# Fitting a nanobody to ribosome-binding factor A

A glutamate sits among leucines and isoleucines on a helix of ribosome-binding factor A from a Saprospiraceae bacterium, placing a negative charge beside oily side chains. This protein is our target, and the binder is a 113-residue nanobody. Every structure and change in binding described here is computed, not measured.

Target sequence: MESIRQKQVAELIRRQFSMVLTAEGQYIYGNEGLVTVTDVKMSPDLGLAKIYLSVFNFLNKQEIILLMEGSSSKLKQALYSKIGKQLRIMPDLRYYLDDSLDEAQKMDQLFKKLHDEKQFGEE

Starting nanobody: EVQLVESGGGVVQPGGSLRLSCVASRIISSIRPMAWYRQTPGNQRDWLATIMRFGLEVYADSVKGRFTVSRDNAKNTVYLQMNSLRPEDTALYYCRDSARGYWGQGTLVTVSS

The predicted pose of the binder on its target:
């Protein structure tokens, strides 16, 4: 069960890491697709931040996670520059795919396709 | 526009080695990620390796330990050193400028006894 402090730090990291990706992400994974932060979960001792990422419109999602992991030291430094004074310790960062947004987008695209087909009477 | 030209493909026996080269028409800066992919007929292109800004390298599990990506920015060239080649490594190999989505034309590697 998450404490109030875990939730506060998680939301701070979610907002600020999102800004780090907006500024630096293209130099890590390019600009073909979109990487967004969907959730952050803190360990009870605040030493670990689990960062959940939606990875959309890339040729290989595992490549993107590996690029994030390989860049984690530099991403942590960038995050620290924004929030380091607000934290007693700077957590380690771990990255995970969050497929829930991707599944929702697939369902929306399928619904639109079915609706368009009925609307235009296509084969 | 960046033009990418792969070379170094050929026929090699299992266990052999090849070095692929990818030459770009413009200066490839160290901040631009460059990647290698391969493709067999009827399949999607498989990611193999990426060399990132500052020289960091990442690899797919299927090639880790056997393939090495490197770059020579003075020559606008990215390399893929392939060792311990197996018949399943037979494919058309592409380099890619991941920052801009450009592909080369591919170089064919055939591994057969």
């Amino acid at each position: 069960m998450e404490s109030i402090r875990q939730k506060q730090v998680a939301e701070l990291i979610r907002r600020q890491f999102s800004m780090v990706l907006t500024a630096e992400g293209q130099y890590i994974y390019g600009n073909e697709g979109l990487v967004t932060v969907t959730d952050v979960k803190m360990s009870p001792d605040l030493g670990l931040a689990k960062i959940y990422l939606s990875v959309f419109n890339f040729l290989n999602k595992q490549e993107i996670i590996l690029l994030m992991e390989g860049s984690s030291s530099k991403l942590k430094q960038a995050l620290y520059s924004k929030i380091g004074k607000q934290l007693r310790i700077m957590p380690d960062l771990r990255y995970y795919l969050d497929d829930s947004l991707d599944e929702a987008q697939k369902m929306d695209q399928l619904f639109k396709k079915l609706h368009d087909e009925k609307q235009f009477g296509e084969e | 526009e960046v033009q990418l030209v792969e070379s170094g493909g050929g026929v090699v026996q299992p266990g052999g080695s090849l070095r692929l080269s990818c030459v770009a028409s413009r200066i490839i800066s160290s901040i631009r990620p460059m990647a290698w992919y391969r493709q067999t007929p009827g399949n999607q292109r498989d990611w193999l390796a990426t060399i990132m800004r500052f020289g960091l390298e990442v690899y797919a599990d299927s090639v880790k330990g056997r393939f090495t990506v490197s770059r020579d920015n003075a020559k606008n060239t990215v390399y893929l050193q392939m060792n311990s080649l197996r018949p399943e490594d037979t494919a058309l190999y592409y380099c890619r400028d991941s920052a801009r989505g450009y592909w080369g034309q591919g170089t064919l590697v055939t591994v057969s006894s």

Residues are numbered sequentially along each chain, not by an antibody scheme. Every swap is in the binder, mostly in its recognition loops, CDR1, CDR2 and CDR3. Each mutant is compared with the parent, the best design so far. The first parent has no reliably modelled position on the target.

## 1. Thr50Glu and Gly101Asn

The Thr50Glu and Gly101Asn changes together are predicted to hurt binding. They add a negative charge to CDR2 and replace a flexible glycine in CDR3. Neither parent nor mutant docks convincingly, so contacts cannot explain the loss.

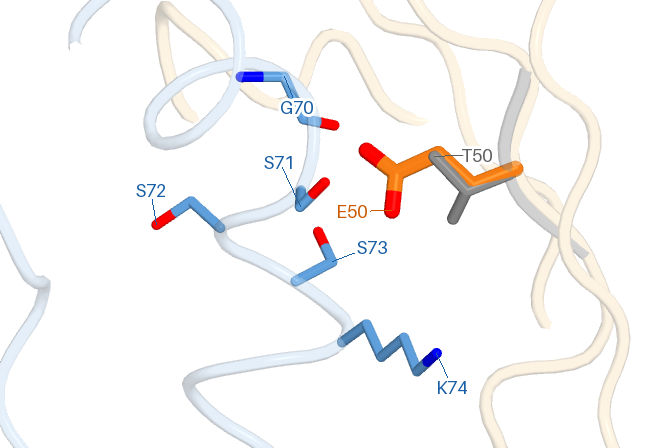
Thr50Glu near target residues Gly70 to Lys74, with the old binder laid onto the new pose; the old side chain is gray, the new one orange and the target blue. Here and below, any dashes link polar atoms that lie close in one sampled model; some don't hold up in repeat predictions, and the text doesn't count them.

## 2. Ile31Ser

The Ile31Ser mutant is predicted to bind about as well as the parent. A branched hydrophobic side chain in CDR1 becomes small and polar, but the binder's placement remains uncertain. The parent stays.

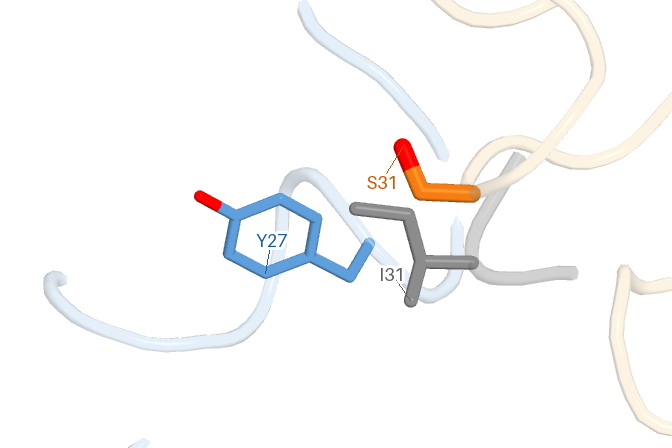
Ile31Ser beside target Tyr27.

## 3. Thr50Asn

Adding Thr50Asn should make binding weaker. This CDR2 position stays polar and uncharged, trading a hydroxyl and a methyl for an amide. No dependable complex shows why that matters, and threonine is kept.

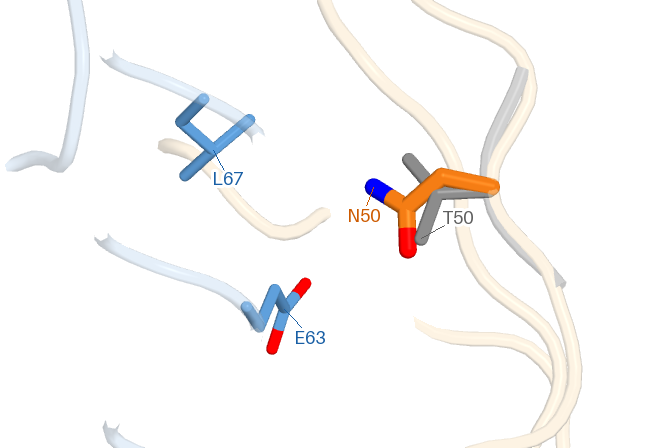
Thr50Asn near target Glu63 and Leu67, with the old binder laid onto the new pose.

## 4. Val58Asp and Gly101Lys

For Val58Asp with Gly101Lys, the predicted effect on binding is unfavorable. An acid replaces a hydrophobic residue in CDR2, while CDR3 gains a long basic side chain. With docking still unresolved, neither swap can be singled out.

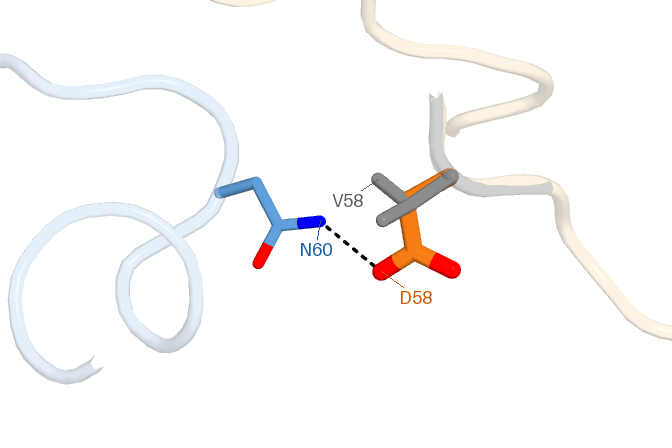
Val58Asp near target Asn60, with the old binder laid onto the new pose.

## 5. Ile31Val and Phe54Leu

The Ile31Val and Phe54Leu changes hurt predicted binding. Both preserve hydrophobic character while trimming bulk, in CDR1 and CDR2 respectively. There are no trustworthy contacts to compare, and both are discarded.

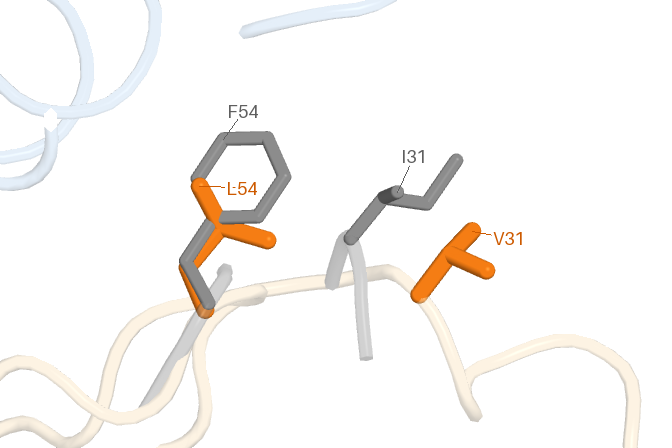
Ile31Val and Phe54Leu, with no target residue close enough to draw.

## 6. Ala35Thr

Built from the same parent, Ala35Thr is modelled as the weaker binder. Threonine adds a branch and a hydroxyl at the end of CDR1. The mutant finds no settled orientation, leaving the cause open.

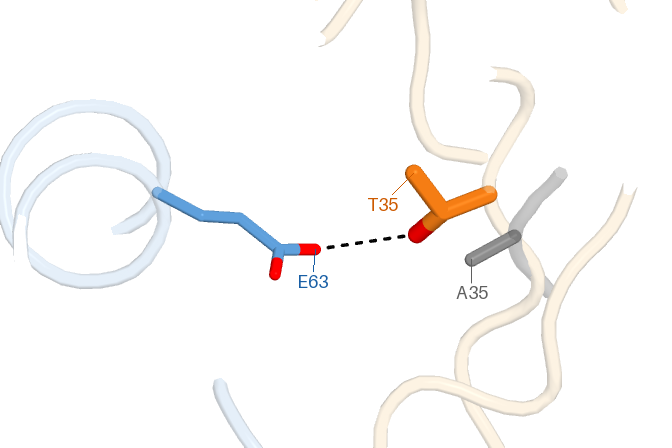
Ala35Thr near target Glu63.

## 7. Arg53Tyr and Phe54Leu

Adding Arg53Tyr and Phe54Leu should weaken binding. The pair removes a positive charge from CDR2 and shifts its aromatic ring one position earlier. No credible interface emerges to explain the result, and the starting design remains the parent.

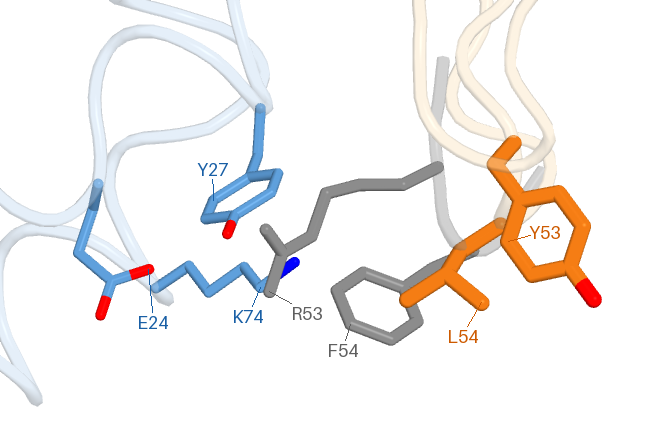
Arg53Tyr and Phe54Leu with target Glu24, Tyr27 and Lys74.

## 8. Arg53His and Ala99Phe

For Arg53His with Ala99Phe, the prediction is strongly favorable. The binder now takes up a well-defined position. In CDR3, Phe99 rests against the target loop at Gly30 and Asn31, while His53 in CDR2 only grazes target Tyr27.

A flat ring can cover exposed loop backbone that alanine's methyl cannot reach. That suggests Phe99 contributes more, although the swaps are not tested separately. Both are carried forward.

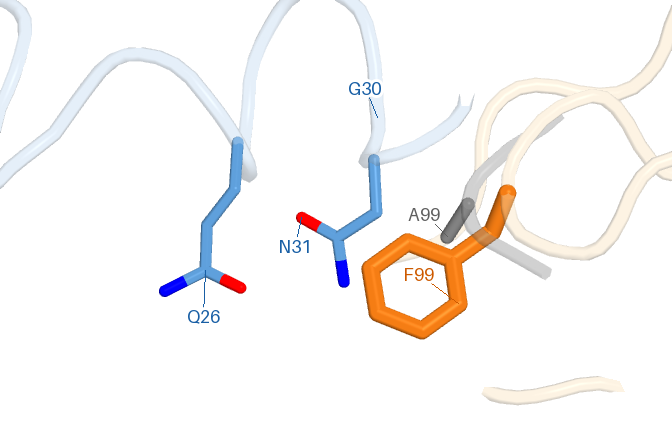
Ala99Phe with target Gln26, Gly30 and Asn31.

## 9. His53Arg and Phe99Ile

The His53Arg and Phe99Ile changes are predicted to hurt binding severely. The defined docking disappears, and with it the light touch on target Tyr27 and the packing on Gly30 and Asn31. This mutant is simply the starting design with isoleucine at 99, so a larger hydrophobic residue there is not sufficient alone. The lost ring, the restored arginine or both may be responsible.

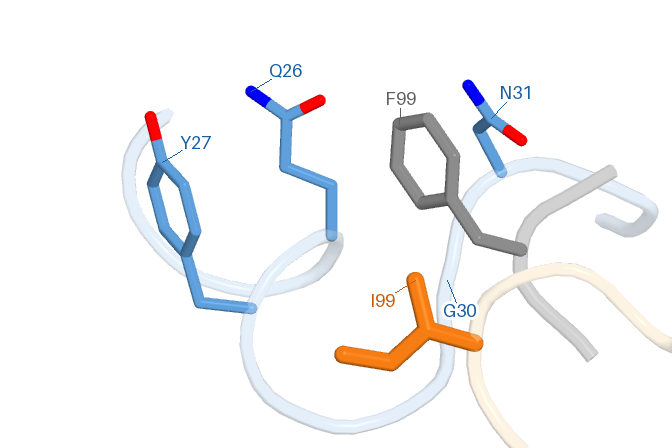
Phe99Ile with target Gln26, Tyr27, Gly30 and Asn31.

## 10. Arg96Glu

The Arg96Glu mutant is predicted to be a far weaker binder. In the parent, Arg96 of CDR3 forms a salt bridge with target Glu32 and lies against target Leu59. The mutant has no reliable docking. Reversing the charge probably turns attraction to Glu32 into repulsion, and this single swap gives clear evidence that the position matters.

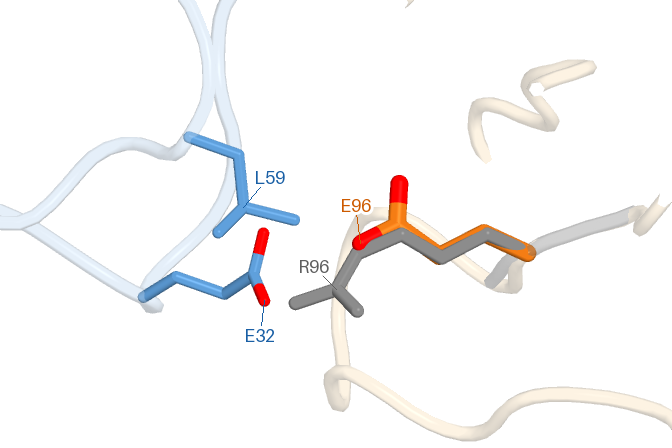
Arg96Glu near target Glu32 and Leu59, with the mutant laid onto the parent's pose.

## 11. Thr50Ala and Gly101Asp

Adding Thr50Ala and Gly101Asp should make binding much weaker. The parent's Thr50 hydrogen-bonds to target Glu63 and packs against it, while Gly101 just brushes target Glu32. The mutant no longer docks with any certainty. Alanine lacks the hydroxyl, and aspartate brings negative charge near another acid, so either swap could be at fault.

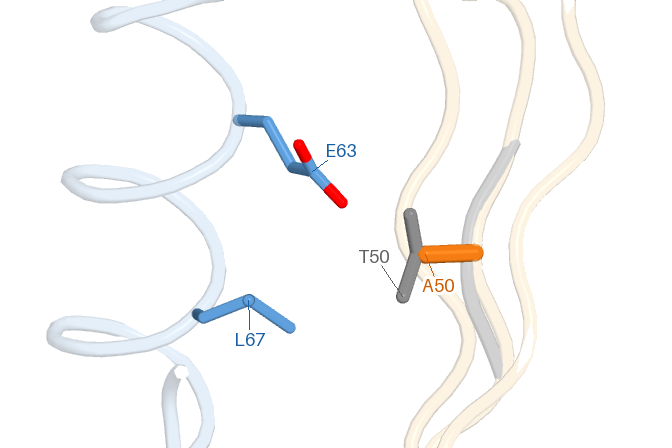
Thr50Ala near target Glu63 and Leu67, with the mutant laid onto the parent's pose.

## 12. Phe54Met and Arg96Lys

For Phe54Met with Arg96Lys, the computed verdict is unfavorable. Lys96 keeps the salt bridge to target Glu32 but loses the packing on Leu59. Phe54 lightly touches target Tyr27 and Ser71, whereas Met54 makes no lasting contact.

Elsewhere, binder Tyr37 gains a hydrogen bond to target Glu63, Thr50 meets target Leu67, and Phe99 meets target Gln26, yet these do not compensate. Positive charge at 96 seems to preserve docking, while arginine's broader tip may pack better. The loss could equally come from position 54.

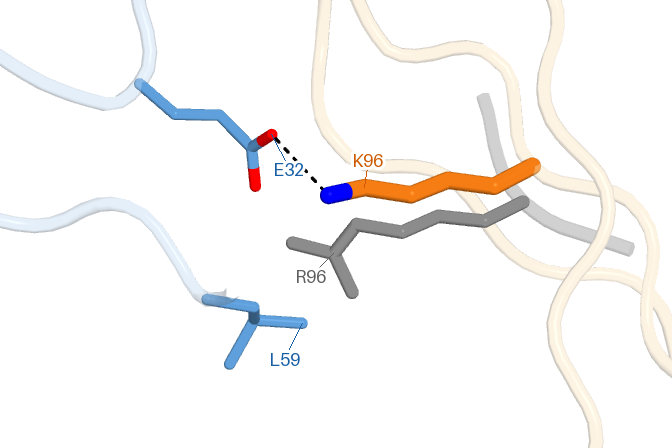
Arg96Lys with target Glu32 and Leu59.

## 13. Thr50Arg and Phe99Leu

The Thr50Arg and Phe99Leu changes are expected to hurt binding badly. They remove both the threonine bonded to target Glu63 and the ring lying on Gly30 and Asn31, and the placement becomes uncertain. Arginine might seem a natural partner for Glu63, but it may be too long for this spot. Leucine, meanwhile, lacks a flat face. The two effects cannot be separated.

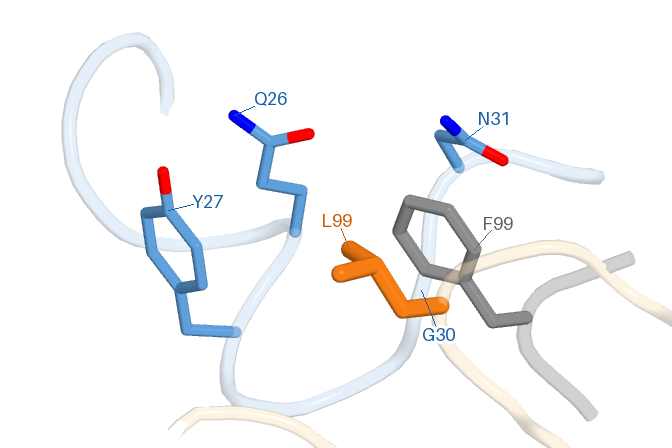
Phe99Leu with target Gln26, Tyr27, Gly30 and Asn31.

## 14. Arg100Ser

The Arg100Ser mutant is modelled as neither stronger nor weaker than the parent. Arg100 in CDR3 has no persistent partner on the target, and serine only skims Glu32, while binder Phe99 slips off target Asn31. A positive charge apparently adds little when it has no acid to pair with. The parent is retained.

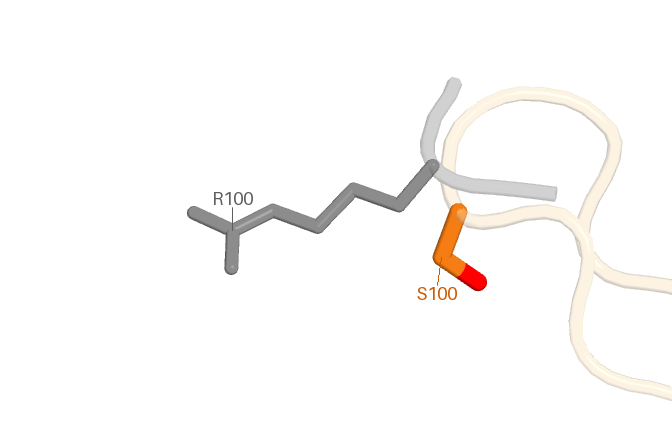
Arg100Ser, with no target residue close enough to draw.

## 15. Pro33Arg and Tyr59His

Adding Pro33Arg and Tyr59His should make binding tighter. In CDR1, Pro33 only grazes target Ile28, but Arg33 donates a hydrogen bond to the backbone of target Tyr29 and forms a salt bridge with Glu63. In CDR2, His59 touches target Leu66 as faintly as tyrosine does. Binder Phe99 loses its packing on target Asn31.

The new polar bonds are a plausible source of the gain, though histidine's share is unknown. This mutant becomes the parent.

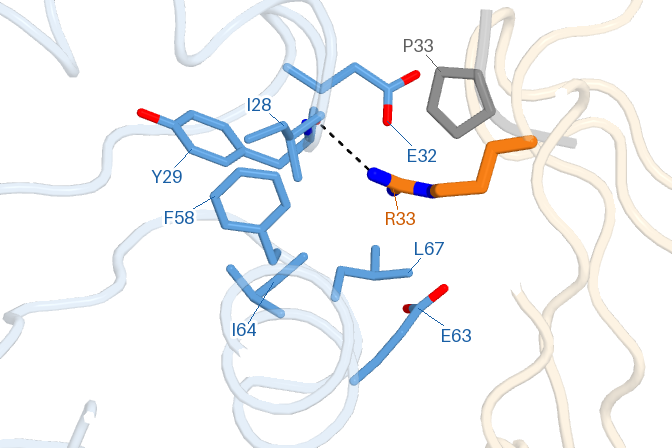
Pro33Arg among target residues including Ile28, Tyr29, Glu32 and Glu63.

## 16. Arg33Pro and Met52Thr

For Arg33Pro with Met52Thr, the prediction is favorable. The restored proline gives up arginine's bonds but now packs on target Tyr29 and Gly30. In CDR2, Met52 presses on target Ile28 and Leu67, whereas Thr52 touches them and Tyr27 only lightly.

Other binder residues gain packing: Thr50 on target Leu67, Phe54 on Lys74, and Phe99 on Asn31. Perhaps the smaller residue at 52 lets its neighbors settle closer. The contacts of Arg33 are evidently dispensable in this setting. Both swaps pass to the new parent.

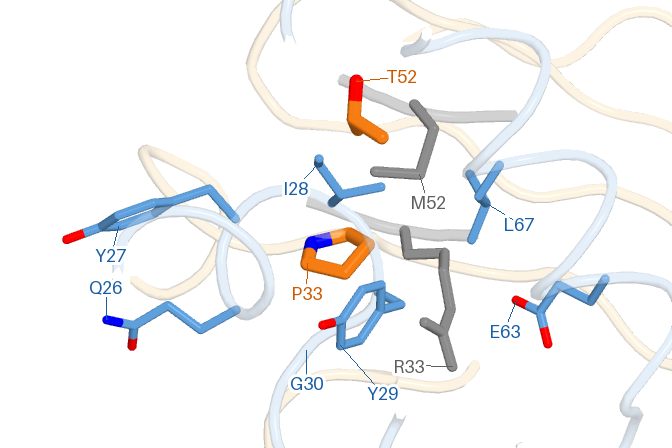
Arg33Pro and Met52Thr with target residues Gln26 to Gly30, Glu63 and Leu67.

## 17. Pro33Asn and Thr50His

The Pro33Asn and Thr50His changes sharply reduce predicted binding. Asn33 exchanges proline's packing on target Tyr29 and Gly30 for a hydrogen bond to the Ile28 backbone. His50, like threonine, hydrogen-bonds to target Glu63 and packs on Glu63 and Leu67.

These contacts hardly explain so large a loss. Proline's rigidity may matter, or histidine's bulk may strain the fit. Neither swap is kept.

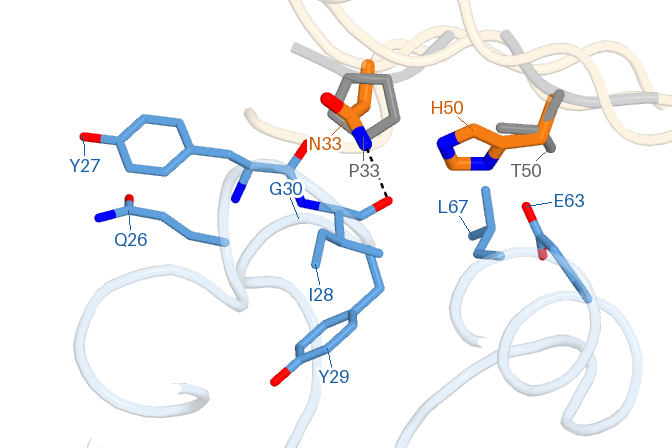
Pro33Asn and Thr50His with target residues Gln26 to Gly30, Glu63 and Leu67.

## 18. Ser98Arg

The Ser98Arg mutant is predicted to bind more strongly than the parent. Ser98 in CDR3 sits at the fringe of target Gly30, Asn31, Glu32 and Glu63. Arg98 forms salt bridges with both glutamates, and its backbone hydrogen-bonds to that of target Asn31.

Binder Pro33 and Phe99 also gain packing on target Tyr27, and Arg96 on Glu32. In exchange, Thr50 loses its packing on target Glu63, and Arg96 on Leu59. The gain belongs to this one swap, probably because arginine's length and spread-out charge let it engage both acids. It is kept.

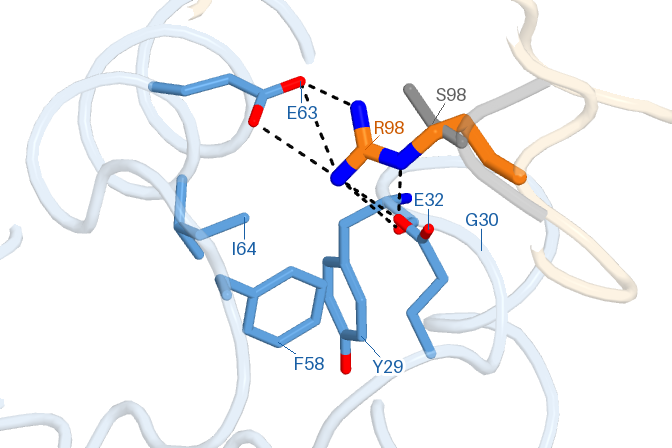
Ser98Arg among target residues including Gly30, Glu32, Phe58 and Glu63.

## What this target wants from a binder

The best design carries Met52Thr, Arg53His, Tyr59His, Ser98Arg and Ala99Phe. It has a confidently modelled interface and is predicted to bind far better than the starting nanobody.

Final nanobody: EVQLVESGGGVVQPGGSLRLSCVASRIISSIRPMAWYRQTPGNQRDWLATITHFGLEVHADSVKGRFTVSRDNAKNTVYLQMNSLRPEDTALYYCRDRFRGYWGQGTLVTVSS

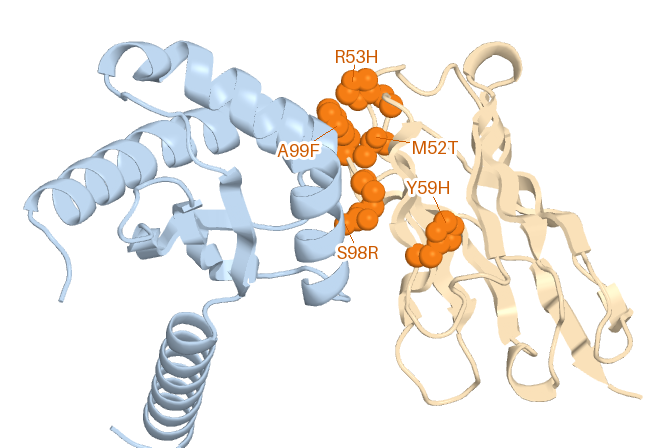
The final complex, with the target pale blue, the binder pale orange and side chains that differ from the start as orange spheres.

The predictions favor positive charge directed at the target's Glu32 and Glu63. Binder Arg96 pairs with Glu32, and Arg98 reaches both. Binder Thr50 offers Glu63 a hydrogen bond from a compact side chain, and every mutant replacing it fares worse, though most carry a second swap.

Around these charges, the models favor rings and hydrophobic surface. Binder Phe99 covers target Gln26, Tyr27 and Asn31, while Pro33 lies along Tyr27 to Tyr29, with Ile31 also on Tyr27. In CDR2, the small Thr52 and aromatic Phe54 meet target Ile28, and Leu56 and Val58 cover the helix around Leu67. The framework contributes too: Tyr37 and Trp103 pack on target Leu59, and Trp47 packs on Asn60, Glu63 and Leu66 and hydrogen-bonds to Glu63. The histidines at 53 and 59 arrive in paired swaps, and their own value is unproven.

Above all, the predictions argue against an acid at binder position 96. With less certainty, they discourage aliphatic replacements for Phe99, bulky residues at 50 and replacing Gly101. Arginine is favored where it can reach a target carboxylate without displacing a well-fitted residue.